Minibinder design review for a CGNR zinc finger domain-containing protein

The target was a CGNR zinc finger domain-containing protein from Oscillospiraceae.

Target sequence: MTTEQWERENQDTLMEYFIDGNSSVRRIQCEYCRKVIYTQTRNRKYCSFQTCGHKMLNLRKSLKKRVERGKYTCACCGKQFLPIRADARYCSNACRQKDYRHRKTATHTSLLGT

Starting binder: NNLGEPISEKEFDFFMRIYKKIDSELGFLLHIKFGYYKSLSESQRKLIDKSINLLNEIMDFLEEIMERWAQ

A model of the two together, with the target as the first chain:
């Protein structure tokens, strides 16, 4: 039986200890899933480190990787943006569509010129 | 490092295995404390509380180490 499982099954008991002012029980909000729990651990950030904690760490690694890639410049509007993908060229789908339409129009004009 | 350096995936998996073992022991101690409270002597209650506190500190330390995997 894990601590997580035991505490999940005994939330009413732990809540009563907390209401009575017992300093060994704390009320926390999970930083990932936002569920409120009562716990006997001092520095608990998650309802479960093995699940919500691990998921949060994966999100942090993914965000760090995106930030380390740095900002790109939108090929349409010139604004800097933080790309989701390494091959991203546009800050939004709107800019991607705008640039596509502009290039199509410019191609037709060029063909009609000299 | 020591406590400030990022850790590898293999190191993370090692610490997670230790964490799971300690988590199971802590859950067992909580069950004894709250399930058998009235049957415990004062010295038994003190020992269980000390053991719970120590395991919590070790789990906090392991969580801190494992958080460096995401640095």
């Amino acid at each position: 039986m894990t601590t997580e499982q035991w505490e999940r099954e005994n939330q009413d008991t732990l809540m009563e200890y907390f209401i009575d002012g017992n300093s060994s029980v704390r009320r926390i909000q999970c930083e990932y899933c936002r569920k409120v729990i009562y716990t006997q651990t001092r520095n608990r950030k998650y309802c479960s480190f093995q699940t919500c904690g691990h998921k949060m760490l994966n999100l942090r690694k993914s965000l760090k990787k995106r930030v380390e890639r740095g900002k790109y410049t939108c090929a349409c509007c010139g604004k800097q943006f933080l790309p989701i993908r390494a091959d991203a060229r546009y800050c939004s789908n709107a800019c991607r569509q705008k640039d596509y339409r502009h290039r199509k129009t410019a191609t037709h004009t060029s063909l009609l010129g000299t | 490092n020591n406590l400030g350096e990022p850790i590898s995936e293999k190191e993370f998996d090692f610490f997670m295995r230790i964490y799971k073992k300690i988590d199971s022991e802590l859950g067992f101690l909580l069950h004894i404390k709250f399930g058998y409270y009235k049957s415990l002597s004062e010295s038994q209650r003190k020992l269980i509380d000390k053991s719970i506190n120590l395991l919590n500190e070790i789990m906090d330390f392991l969580e801190e180490i494992m958080e460096r995997w995401a640095q």

All structures and binding outcomes here were computed, not measured.

L30->Y + W69->Y in the binder gave looser predicted binding than the starting design, the initial baseline. On helix 1, Y30 kept leucine's contacts with target W6 and Q40, reached T3 and E7, and hydrogen-bonded to T41. On helix 2, Y69 hydrogen-bonded to target N58 but lost tryptophan's packing against H54 and L57, which may have outweighed those gains.

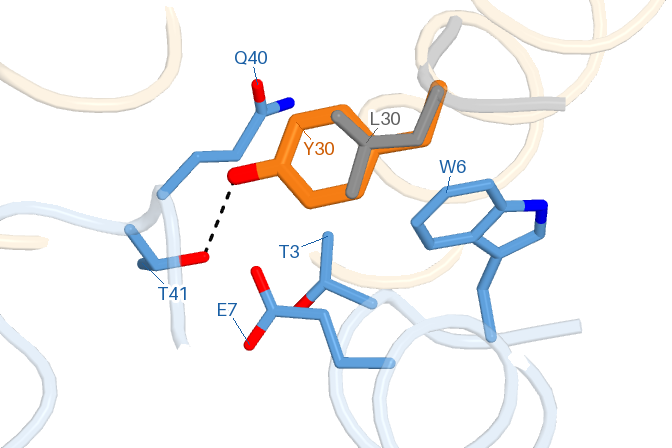
L30->Y beside target T3, W6, E7, Q40 and T41, with the old side chain gray, the new one orange and target residues blue. Each close-up shows one of several predicted models, with close polar atoms joined by dashes; only those that persist from model to model count as bonds in the text.

The binder was changed by L30->S + K33->S, and predicted binding was severely impaired, with no reliable placement on the target. Binder K33 had only grazed target Q40, so losing leucine's nonpolar cover of target W6 seemed the likelier cause.

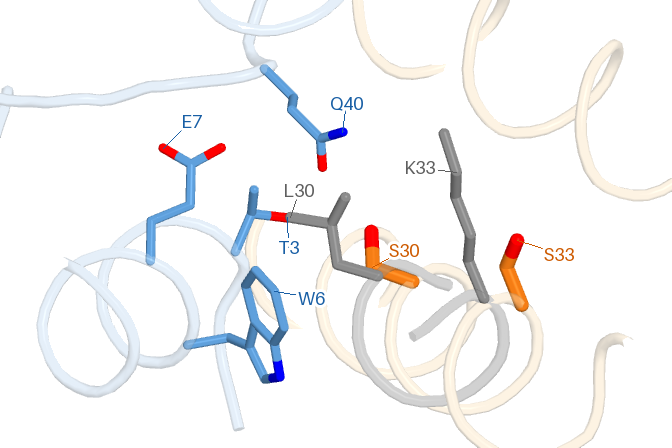
L30->S + K33->S near target T3, W6, E7 and Q40.

With S24->R + L30->F + A70->L + Q71->R, predicted recognition deteriorated sharply, leaving no dependable complex. Binder A70 had sat against target L57 and K61, where leucine might crowd, and the new arginines faced an already basic target. No single cause could be separated out.

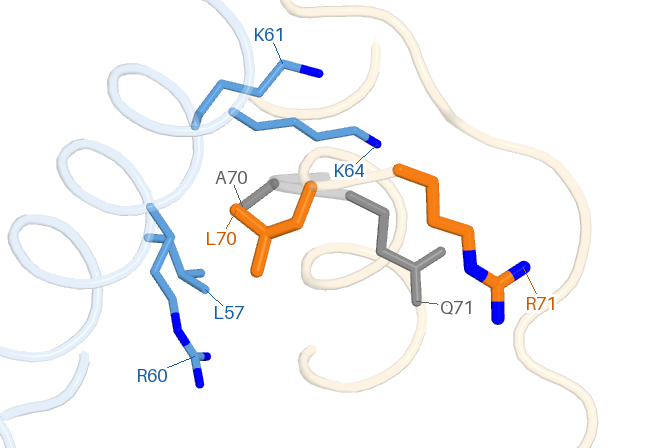
A70->L + Q71->R near target L57, R60, K61 and K64.

For predicted binding, G4->N + H31->V + N56->Q + W69->Y was highly detrimental, and the binder's position became uncertain. Binder G4 and H31 had made little or no contact. Losing the N56 hydrogen bond to target Q40's backbone, or the broad W69 ring, could have mattered more.

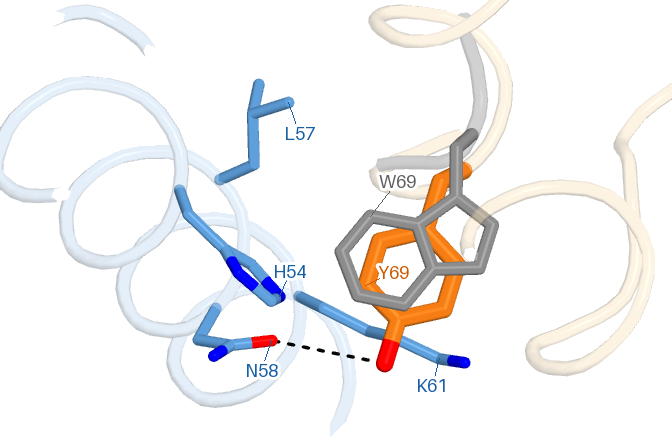
W69->Y beside target H54, L57, N58 and K61.

F28->D + L30->Y + H31->V + Q71->E produced tighter predicted binding and became the baseline. Where phenylalanine had only brushed target M1, binder D28 hydrogen-bonded to its backbone. Y30 again bridged target W6 and T41, this time with binder W69 retained. V31 remained peripheral, and E71 kept the backbone bond to target K64. Binder D60 gained a salt bridge to target R42, while D23 and G27 lost some hydrogen bonding. The new polar contacts plausibly helped, though no substitution was isolated.

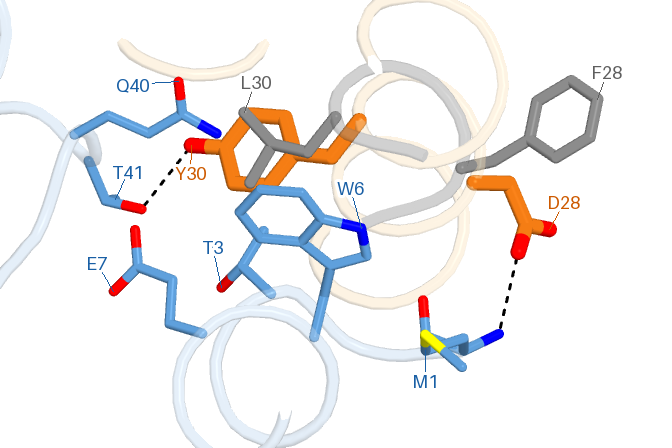
L30->Y + F28->D near target M1, T3, W6, E7, Q40 and T41.

D23->R + L26->K + Y30->N + A70->P brought a large predicted impairment and no credible docking. Binder D23 had hydrogen-bonded closely with target T3, which L26 and Y30 also touched. Replacing them together probably dismantled that patch, and proline may have distorted the end of helix 2.

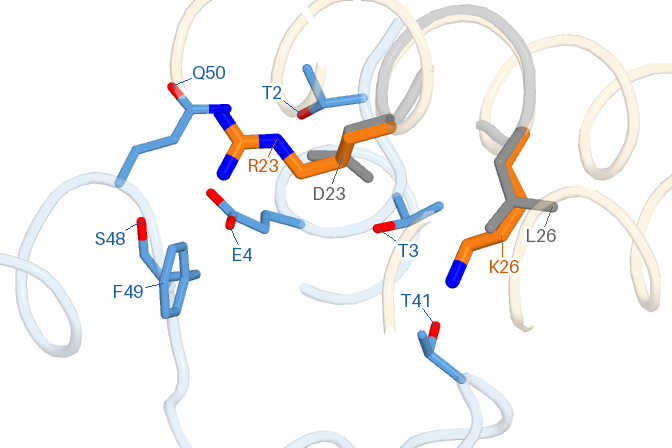
D23->R + L26->K, laid onto the earlier design's pose, near target T2, T3, E4, T41, S48, F49 and Q50.

With E57->Y + W69->D, modelled recognition fell steeply. Binder Y57 leaned on target R42, which glutamate had hardly reached. D69 formed a salt bridge with target K61 but gave up H54, L57 and N58, suggesting that a charge pair could not replace tryptophan's broad packing.

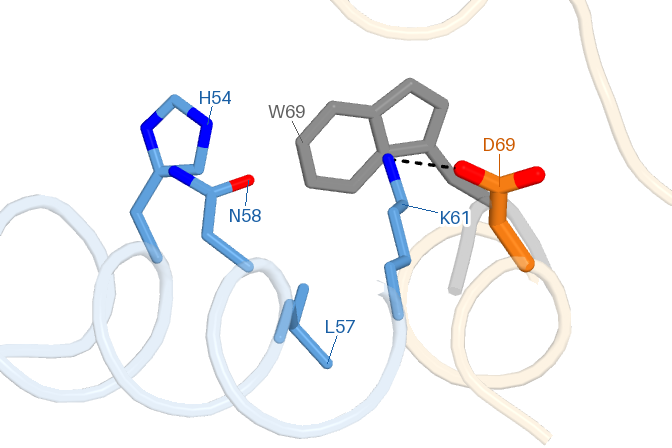
W69->D beside target H54, L57, N58 and K61.

F12->N + G27->Y was strongly detrimental to predicted binding, and no trustworthy complex emerged. Binder F12 had rested against target H54 and L57. G27 lay close to target M1, T2, T3 and W6, where a tyrosine may simply not have fitted.

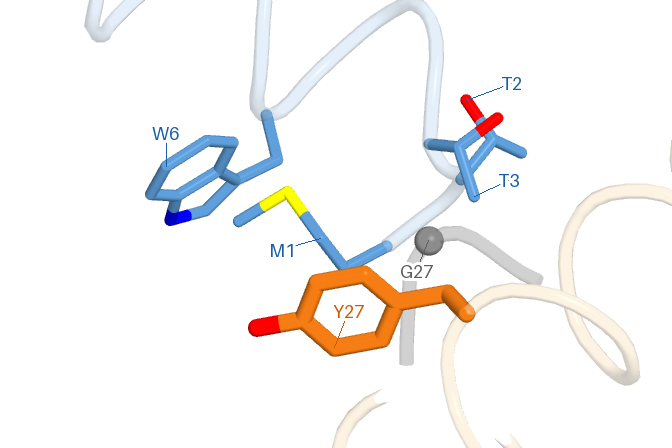
G27->Y beside target M1, T2, T3 and W6.

M16->L + D23->N + G27->H + F34->Q gave far looser predicted binding than the baseline, without a settled binding mode. The variant again put a ring at binder position 27. It also altered the D23 link to target T3, M16 against target F49 and Q50, and F34 against target W6, Y17 and Q40, so the cause remained open.

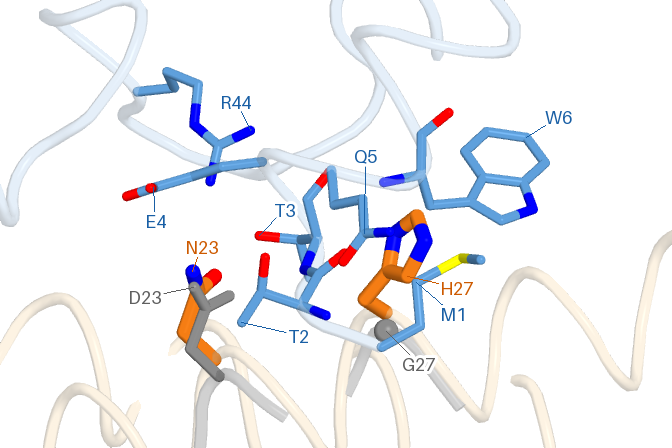
D23->N + G27->H, laid onto the earlier design's pose, near target M1, T2, T3, E4, Q5, W6 and R44.

Y30->L + E57->S impaired predicted binding. Binder L30 held only target W6, losing tyrosine's reach to T3, E7 and Q40 and its hydrogen bond to T41, while S57 lost a marginal contact with target R42. The tyrosine was probably the greater loss.

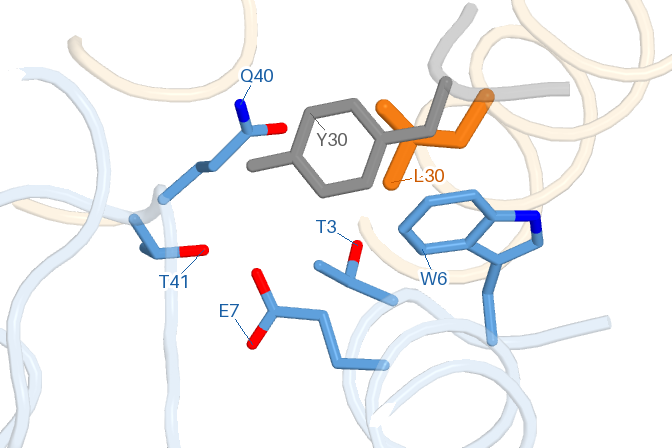
Y30->L beside target T3, W6, E7, Q40 and T41.

Under S24->N + V31->A + F34->Y + E67->R, predicted recognition deteriorated greatly, and the binder could not be placed reliably. Binder S24 and V31 had been peripheral, and F34 became a similar ring. E67 had formed a salt bridge with target K45, making its charge reversal a reasonable suspect.

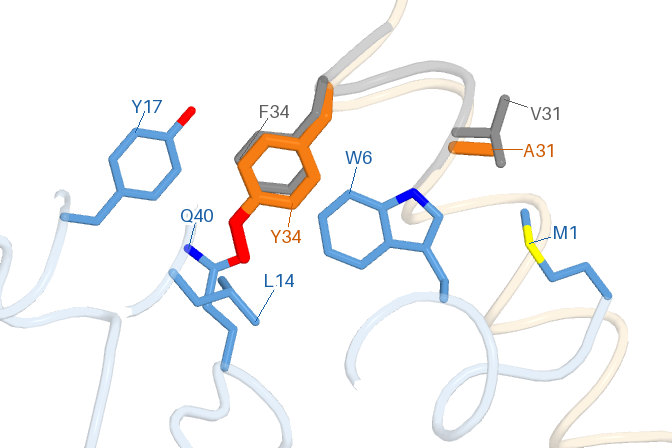
F34->Y + V31->A near target M1, W6, L14, Y17 and Q40.

F12->W + D23->E + L26->Q + E67->K was very damaging to predicted binding, again leaving the arrangement unresolved. Lysine at binder position 67 might repel target K45. The variant also enlarged F12 beside target H54 and changed D23 and L26 beside target T3, any of which could have contributed.

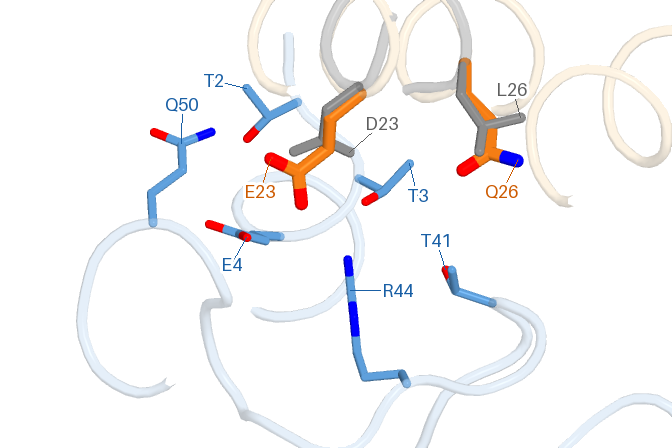
D23->E + L26->Q, laid onto the earlier design's pose, near target T2, T3, E4, T41, R44 and Q50.

N56->Q + E57->D tightened predicted binding and was carried forward as the baseline. Binder Q56 kept asparagine's packing against target R42 and added a hydrogen bond to its backbone. D57 formed a salt bridge with the same arginine, which glutamate had only skimmed. The charge was unchanged, so better geometry seemed the likely explanation.

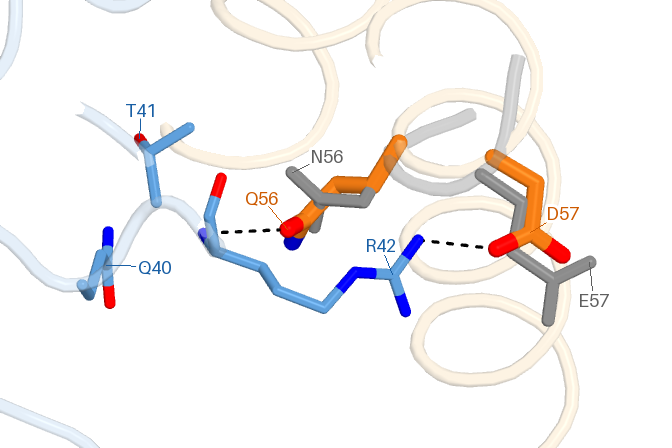
N56->Q + E57->D near target Q40, T41 and R42.

The binder was changed by G4->N + F12->I + Y19->H + I22->V, which enhanced predicted binding and set a new baseline. Binder H19 kept tyrosine's contact with target F49 and added a hydrogen bond to Q50. I12 lost its hold on target H54 and L57, but binder M16 now reached H54 and hydrogen-bonded to Q50 through its backbone. N4 and V22 stayed off the interface. The gain may have centered on target Q50, and phenylalanine at binder position 12 proved dispensable here.

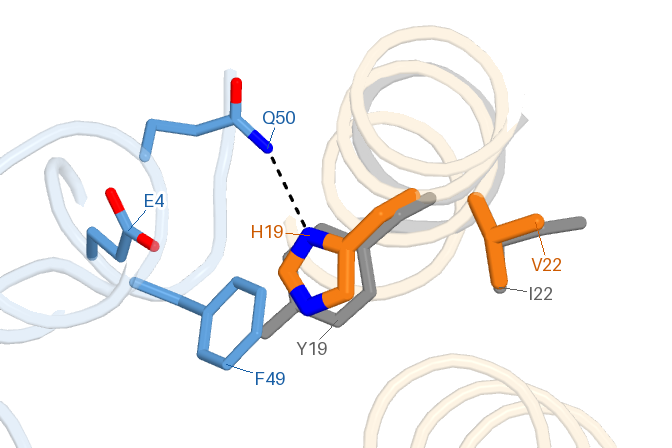
Y19->H + I22->V near target E4, F49 and Q50.

With K20->R + F34->Y, predicted recognition continued essentially unaltered, and the baseline stood. Binder R20 lay against target Q50 as lysine had. Y34 preserved the packing against target W6 and Q40, and its added hydrogen bond to Q40 brought no evident benefit. This suggested that Y34 had not driven the earlier loss involving E67->R.

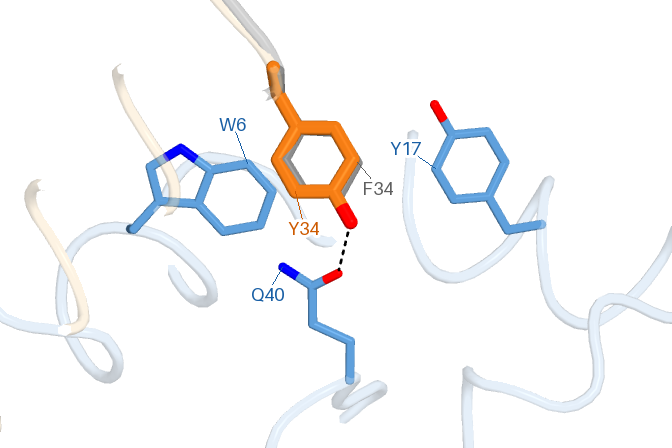
F34->Y beside target W6, Y17 and Q40.

D23->S + D28->F + Y30->L + V31->D was highly detrimental to predicted binding. Binder S23 still hydrogen-bonded to target T3 and added a bond to E4. However, F28 lost the hydrogen bonds to target M1, L30 retreated to target W6 alone, and D31 put a charge against that ring. Those changes probably accounted for the decline.

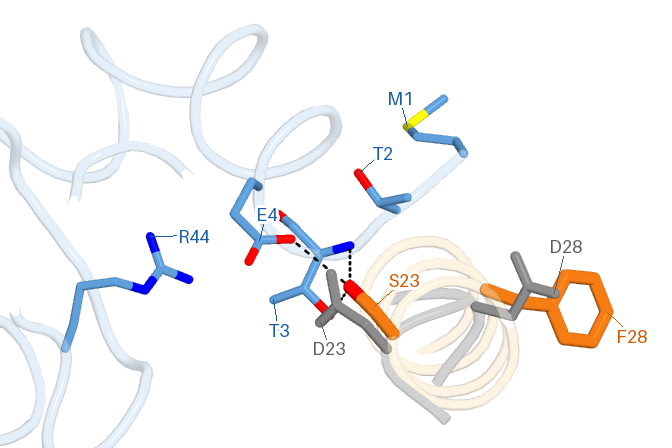
D23->S + D28->F near target M1, T2, T3, E4 and R44.

The best design, predicted to bind far better than the start and with a confidently modelled interface, carried G4->N + F12->I + Y19->H + I22->V + F28->D + L30->Y + H31->V + N56->Q + E57->D + Q71->E.

Final binder: NNLNEPISEKEIDFFMRIHKKVDSELGDLYVIKFGYYKSLSESQRKLIDKSINLLQDIMDFLEEIMERWAE

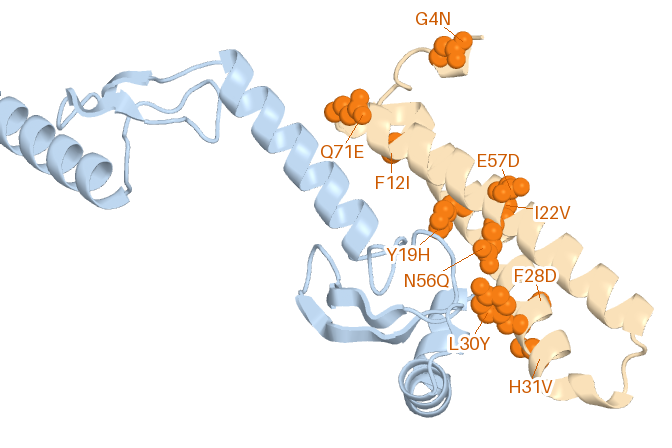
The whole final complex, with the target pale blue, the binder pale orange and side chains that differ from the start as orange spheres.

On helix 1, the predictions favored short hydrogen-bonding residues, D23 and D28, against target T3 and M1, with glycine at position 27 between them. Target W6 and Q40 suited aromatic cover from binder Y30, which also bonded to target T41, and from phenylalanine or tyrosine at position 34. Binder M16 and H19 gave target F49 and Q50 both packing and hydrogen bonds.

On helix 2, they favored binder Q56, D57 and D60 around target R42, an acidic E67 opposite target K45, and the large W69 ring across target L57, N58 and K61. They argued against bulk at binder position 27, small side chains at 30, positive charge at 67 and anything smaller than tryptophan at 69. Every variant combined substitutions, so these preferences remained inferences.